Scientist: A phenylalanine sits amid the helical surface this binder covers. The target is an XRE-family helix-turn-helix transcriptional regulator from Bacillales, possibly just one domain of it, and the design is an 88-residue minibinder.

The target is: MKDNEKLTFGKLIGRLRRSKQLSQEELAYRSNIHTKTLSDIERDVYYPGVEIFVRIAKKLDISPIELFLLIKEKGILADMEKGTNDDHD

The starting binder is: ESVIERLFRSADNLPELIVVLEIILAYAEEEDDDENEELHELLEKAKAILEKVRRGKKKGISKEEYERIRDEAIEIASAILEVLEKNR

Folding the sequences together gives this model.
Amino acid sequence: MKDNEKLTFGKLIGRLRRSKQLSQEELAYRSNIHTKTLSDIERDVYYPGVEIFVRIAKKLDISPIELFLLIKEKGILADMEKGTNDDHD
Amino acid sequence: ESVIERLFRSADNLPELIVVLEIILAYAEEEDDDENEELHELLEKAKAILEKVRRGKKKGISKEEYERIRDEAIEIASAILEVLEKNR
């Protein structure tokens, strides 16, 4: 894999989770979501709604506001909006 | 420029403003224990702003009205974060 591959939302979440030494199962349990849901999010299959986004951020000890700003500043939010054109949540 | 001001100024459309307000509400409501009257009042104001934005999305709003609502949202969101910081 290329070291300079573009960062996606799923890759960012996986990186943050691994930096906290959490398995997908453990983060999903703490966030009160299914492990498959988190796995799909990390693989960029689909994006979380606001409530799941906030839960994941908090369990990673990251302000949801700062996480949202980070994904917007990195251009990640624009990619997410293209993938969810009809989904408001 | 504050983090909140950057956030809201980057929201150039009504759907993004809605998402930003929803994030702030979801974050603050998880910290709300019903005994913080100051936070409760701010959350009600934020919900009222969100309702205005949703109505504007359906009916359309002027650029001037959008900017007024955005400035109001910045003020309320900043106050919410200050209250949350005091309680930690």

Colleague: Nothing here is measured in a lab; structures and outcomes alike are computed predictions. That phenylalanine is the target's Phe68, part of a nonpolar patch with Val50, Phe53, Val54, Pro64, Ile65 and Leu69, bordered by the charged Glu51, Lys58, Lys72 and Glu73. The binder meets it mainly with helices 1 and 2. Each round edits the running best, initially the starting binder.

Scientist: The first edit is E30Q, in helix 2, where Glu30 forms a salt bridge with the target's Lys58. What happens?

Colleague: The predicted effect is neutral, so the edit is not kept. Gln30 hydrogen-bonds to target Lys58 and rests against Val54, which may make up for the missing charge. Binder Ser10 stops packing against target Lys72.

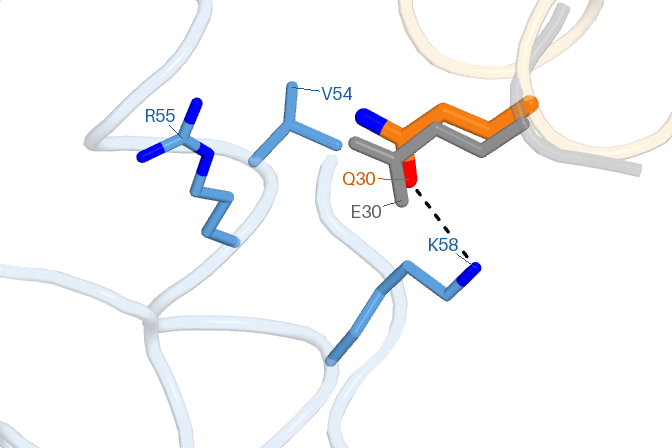
E30Q near target Val54, Arg55 and Lys58, with the old side chain gray, the new one orange and target residues blue. Here and below, any dashes link polar atoms that lie close in one sampled model; the description keeps to bonds found in a majority of the models.

Scientist: And R6N? Arg6, in helix 1, pairs with the target's Glu73.

Colleague: It underperforms in silico, with no reliable placement of the binder. Asparagine is short and uncharged, so it probably cannot replace arginine's reach toward that carboxylate.

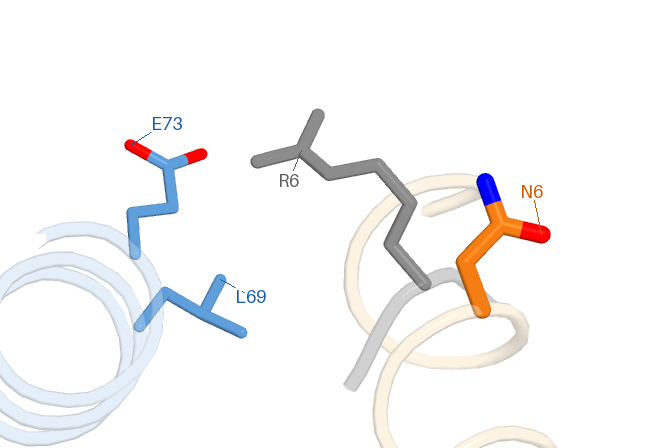
R6N beside target Leu69 and Glu73.

Scientist: Back at Glu30, the partner of target Lys58, what does E30R do?

Colleague: The predicted effect is strongly negative, and the complex is too uncertain to read contacts from. Since neutral glutamine is tolerated here, the likely trouble is a positive charge near the target's Lys58 and Arg55.

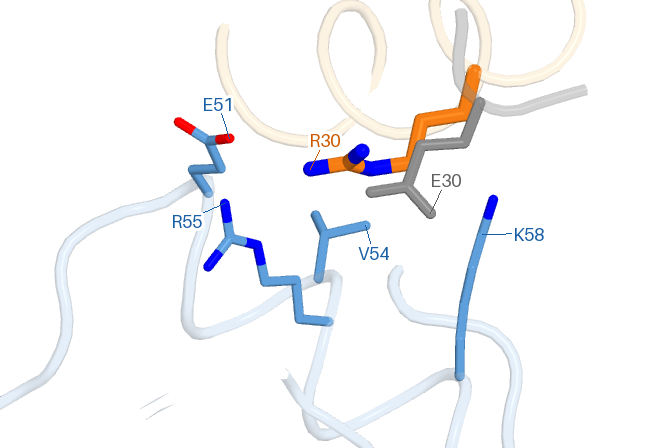
E30R among target Glu51, Val54, Arg55 and Lys58.

Scientist: What about I23V/K57H? Ile23, in helix 2, touches target Val50, Phe53, Pro64 and Phe68, while Lys57, in helix 3, only grazes target His88.

Colleague: This pair underperforms in silico and yields no dependable pose. Shortening such a central side chain could leave a gap over the nonpolar patch, but the two edits are not separated.

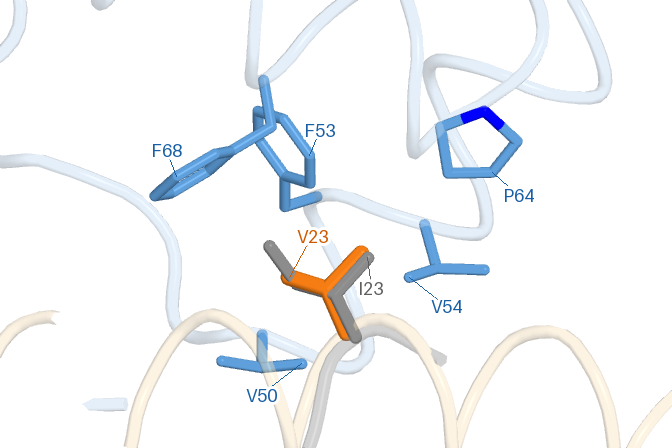
I23V with target Val50, Phe53, Val54, Pro64 and Phe68.

Scientist: Next is I24K. Ile24, also in helix 2, lies against the target's Ile65.

Colleague: It underperforms in silico by a wide margin. No trustworthy arrangement emerges, but lysine would plausibly bring a charge into a nonpolar spot, giving up water without gaining a partner.

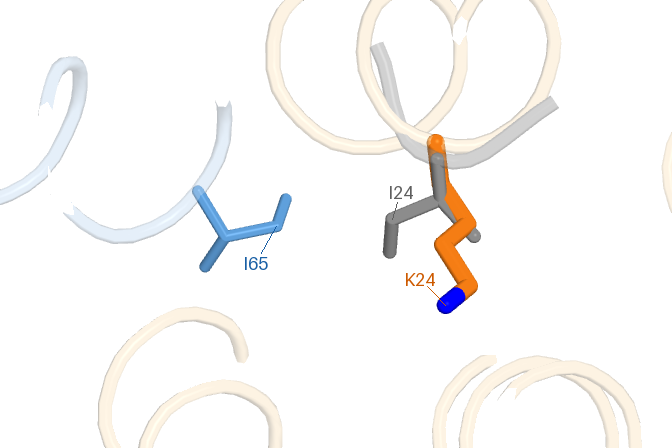
I24K next to target Ile65.

Scientist: How does E22K fare? Glu22, on the same helix, leans on target Val50.

Colleague: It comes out about level in silico and is not carried forward. Lys22 still touches the target's Val50, suggesting that the carbon stem of either side chain can supply this contact.

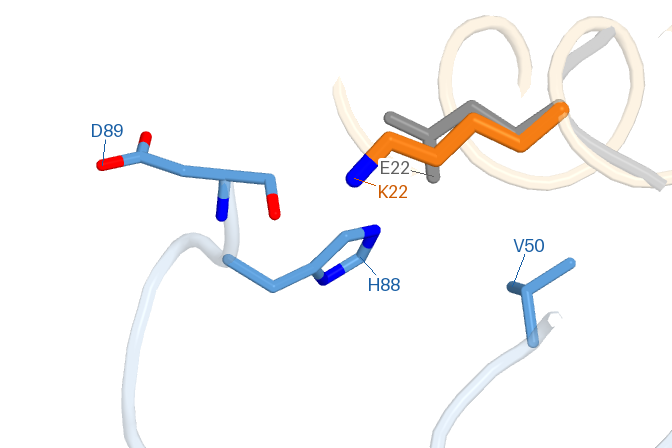
E22K with target Val50, His88 and Asp89.

Scientist: Then I24L/E31Q, both in helix 2? Ile24 contacts target Ile65, and Glu31 has a salt bridge to target Lys58.

Colleague: The predicted effect is negative, and the binder's position becomes uncertain. Leucine's different branching might fit poorly, or the lost charge might matter; this round cannot say which.

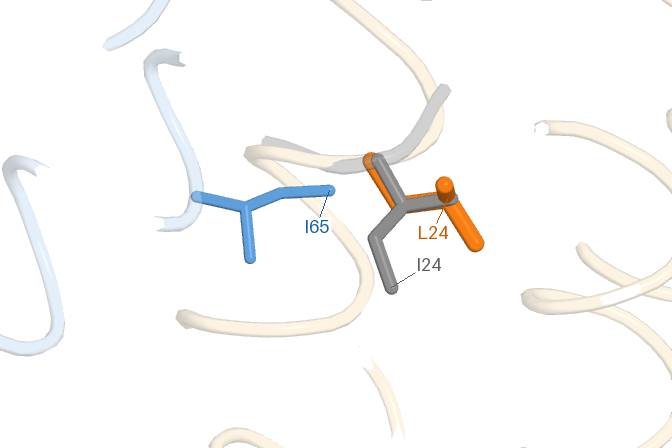
I24L beside target Ile65.

Scientist: What comes of V3T/Y27R? Val3, in helix 1, brushes target Ile65 and Leu69. Tyr27, in helix 2, lies across target Lys58, Pro64 and Ile65.

Colleague: A large negative effect is predicted, without a credible pose. Arginine would replace an aromatic ring with a positive charge beside the target's Lys58. That is a reasonable suspect, though the polar threonine may contribute.

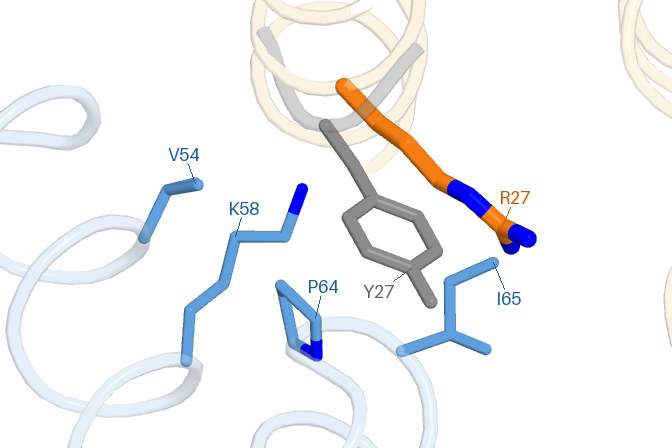
Y27R near target Val54, Lys58, Pro64 and Ile65.

Scientist: R6F returns to the arginine that pairs with target Glu73. How does a ring do there?

Colleague: It underperforms heavily in silico, leaving no contacts to trust. Both a small polar residue and a large aromatic one fall short, so this position seems to prefer a long, positive side chain.

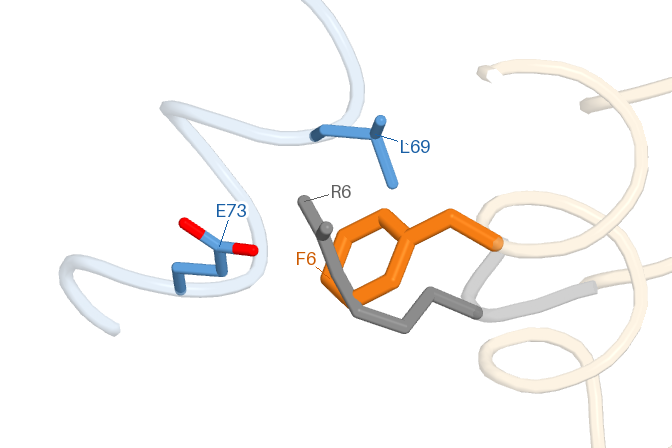
R6F with target Leu69 and Glu73.

Scientist: And A26V? Ala26, in helix 2, sits against the target's Val54.

Colleague: The predicted effect is positive, and this becomes the running best. Val26 reaches target Val50 and Glu51 as well as Val54, so its extra methyl groups probably fill spare room. The gain comes although binder Arg6 loses its bridge to target Glu73, Ser10 its packing with target Lys72, and Tyr27 its contact with target Ile65.

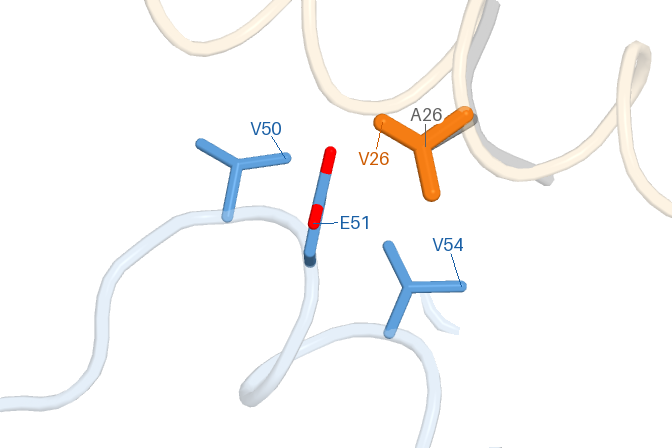
A26V among target Val50, Glu51 and Val54.

Scientist: With Val26 in place, what does E22R/I24V do? Glu22 touches target Val50, and Ile24 touches target Ile65.

Colleague: It outperforms the running best in silico by a large margin, and both edits are kept. Arg22 stays against target Val50 and adds a salt bridge to Glu51, while Val24 has no lasting target contact. Binder Arg6 and Ser10 recover their lost contacts, and Val19 gains target Met80. Binder Glu16 is no longer near the like-charged target Glu81, though it also loses target Leu77, and binder Asp12 loses a bridge to target Lys72. The new charge pair or a subtle reseating could be responsible, so neither edit gets sole credit.

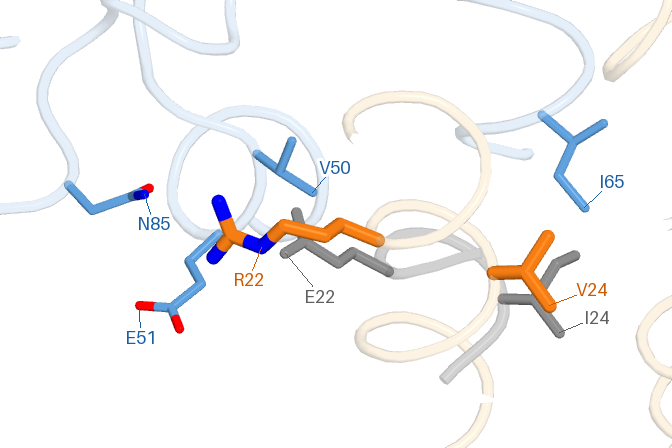
E22R/I24V with target Val50, Glu51, Ile65 and Asn85.

Scientist: From that design, what about V19M/I23V? Val19, in helix 2, meets target Phe68, Met80 and Glu81; Ile23 meets target Val50, Phe53, Pro64 and Phe68.

Colleague: The predicted effect is negative. Met19 touches target Phe68 and Leu77, while Val23 retains only target Phe53 and Pro64. Among other shifts, binder Lys57 loses a salt bridge to target Glu81. A longer residue at one position apparently does not compensate for a shorter one a turn away.

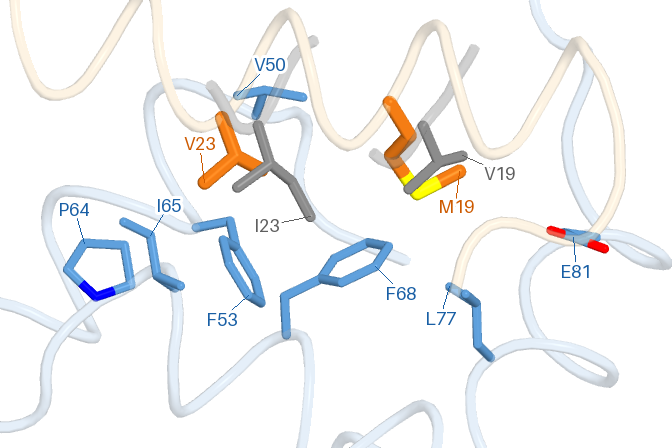
V19M/I23V with target Val50, Phe53, Pro64, Phe68 and Leu77.

Scientist: V19Q/Y27R changes that same valine on target Phe68, plus Tyr27, which now rests on target Lys58 and Pro64. The result?

Colleague: In silico it underperforms severely, and the binder cannot be placed with confidence. Both rounds containing Y27R fare very poorly, which casts suspicion on it without isolating it. Glutamine may also be too polar for the target's Phe68.

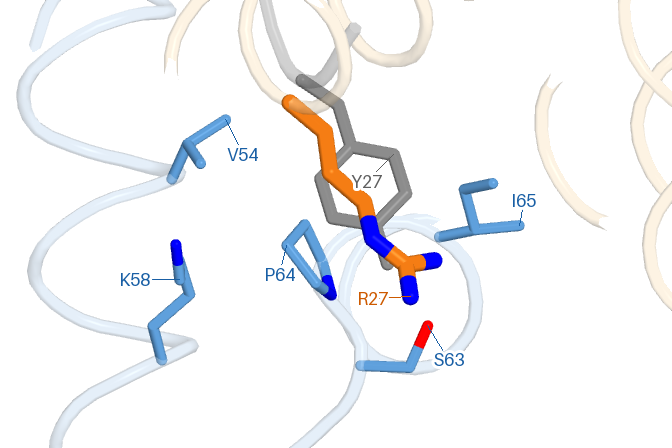
Y27R with target Val54, Lys58, Ser63, Pro64 and Ile65.

Scientist: What does V20A do? Val20, in helix 2, also contacts the target's Phe68.

Colleague: Its predicted effect is negative. Ala20 makes no persistent contact, binder Val19 loses target Met80 and Glu81, and binder Ile23 trades target Val50 for Ile65. Valine's bulk seems to help seat its neighbors.

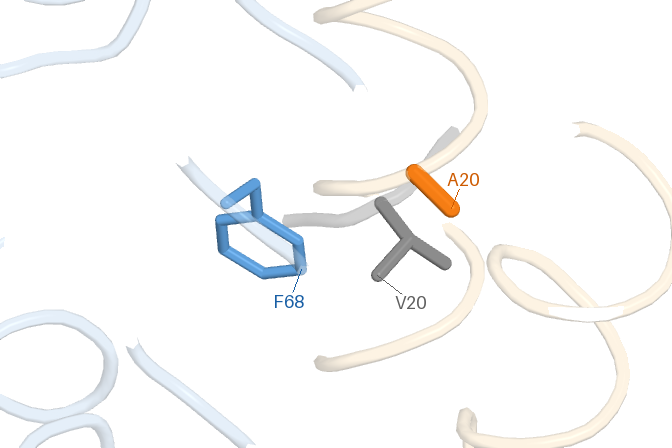
V20A beside target Phe68.

Scientist: And V3F? Val3 only skims the target's Ile65, Glu66 and Leu69.

Colleague: That underperforms sharply in silico, with no reliable complex to inspect. Light contact need not mean free space, and the ring may be too large to fit there.

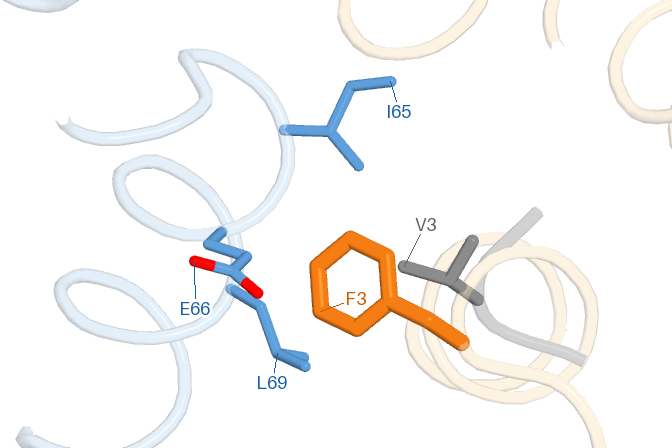
V3F near target Ile65, Glu66 and Leu69.

Scientist: L84I is in helix 4, where Leu84 has no consistent contact with the target. Does it matter?

Colleague: The prediction is essentially unchanged, and the running best stays. Ile84 also stays clear of the target, which probably explains why this conservative swap is tolerated.

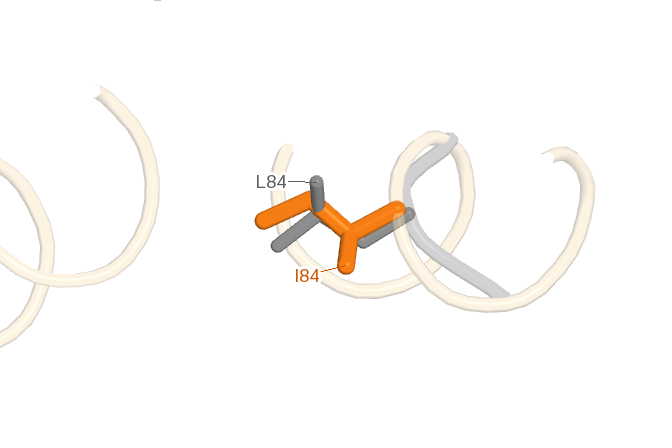
L84I, with no target residue close enough to draw.

Scientist: How about V19M/V20A? Both valines touch target Phe68, and Val19 also reaches target Met80 and Glu81.

Colleague: The predicted effect is strongly negative. Met19 lies against target Val50 and Phe68, Ala20 loses its hold, binder Ile23 leaves target Val50 and Phe53, and binder Lys57 parts from target Glu81. The drop exceeds that of V20A alone, so methionine appears to add harm in this setting, perhaps by displacing Ile23.

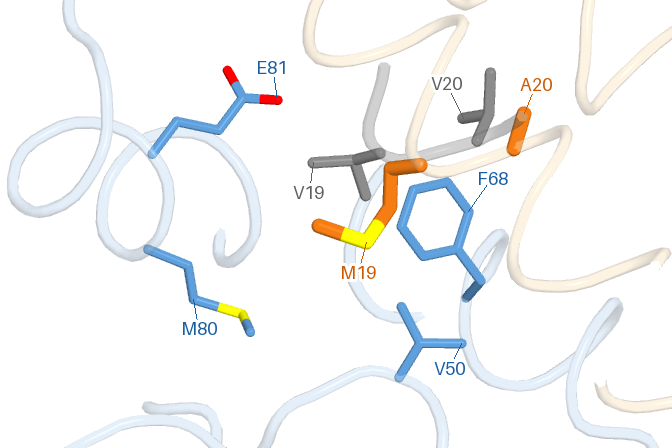
V19M/V20A with target Val50, Phe68, Met80 and Glu81.

Scientist: Now P15Y/E31W, at opposite ends of helix 2. Pro15 just brushes target Glu81, and Glu31 pairs with target Lys58.

Colleague: The pair underperforms in silico. Tyr15 still only grazes target Glu81, Trp31 finds no stable partner, and binder Ile23 loses target Val50. Giving up a salt bridge without gaining packing is a plausible cause, though the edits are not tested apart.

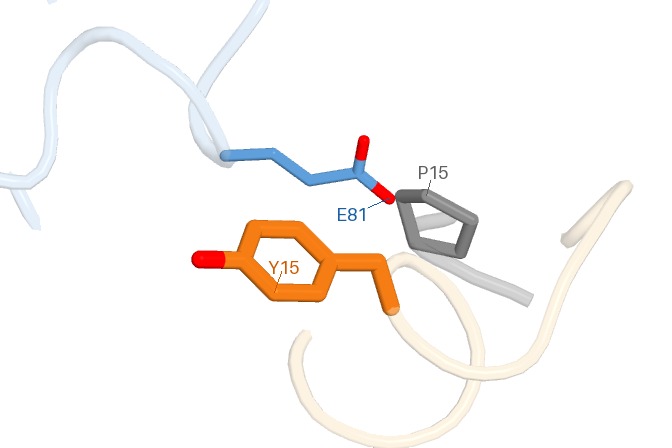
P15Y beside target Glu81.

Scientist: And L42Y? Leu42, in helix 3, makes no regular contact with the target.

Colleague: The predicted effect is neutral, and the edit is not kept. Tyr42 does not engage the target either. Binder Arg22 loses its bridge to target Glu51, for no reason the contacts reveal, which cautions against treating that bridge as essential.

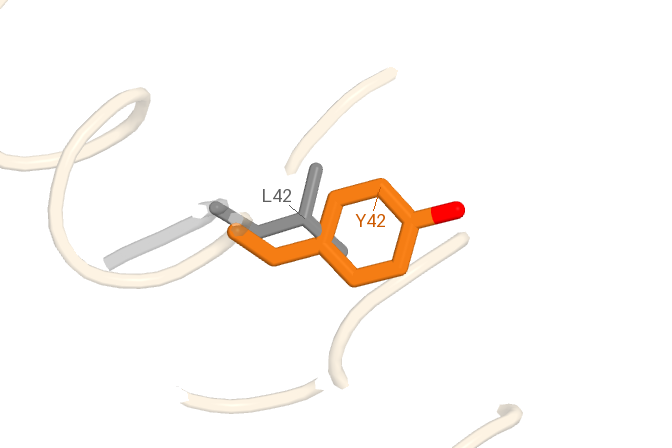
L42Y, with no target residue near enough to show.

Scientist: Which design comes out best overall?

Colleague: The one carrying E22R/I24V/A26V, which greatly outperforms the start in silico and has a confidently predicted interface.

Its sequence is: ESVIERLFRSADNLPELIVVLRIVLVYAEEEDDDENEELHELLEKAKAILEKVRRGKKKGISKEEYERIRDEAIEIASAILEVLEKNR

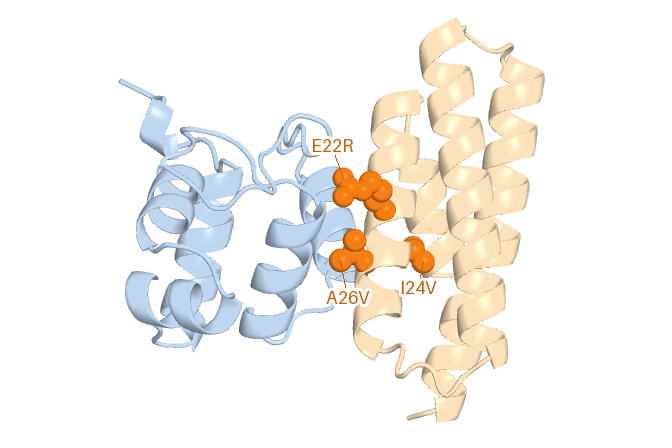
The whole final complex, with the target pale blue, the binder pale orange and the side chains changed by E22R/I24V/A26V as orange spheres.

Scientist: So what does this target want from a binder?

Colleague: The predictions favor a closely fitted nonpolar face on helix 2. Binder Val19, Val20 and Ile23 gather around target Phe68, with Ile23 extending to target Val50, Phe53 and Pro64. Binder Val26 covers target Val50 and Val54, and Tyr27 lays its ring against target Lys58 and Pro64. From the neighboring helices, binder Leu7 and Leu81 cover target Ile65, though neither is varied.

Around that face, they favor complementary charges: binder Arg6 with target Glu73, Glu16 with target Lys72, Lys57 with target Glu81, and Glu30 and Glu31 with target Lys58. Glutamine also serves at binder position 30. Arg22, facing target Glu51, is favored together with the small Val24.

On the binder, they argue against lysine at 24, arginine at 30, a bulky ring at 3, replacing Arg6 and shrinking Val20. Judging from combined edits only, they also disfavor shortening Ile23, putting a longer or polar residue at 19, and giving up Tyr27 or Glu31.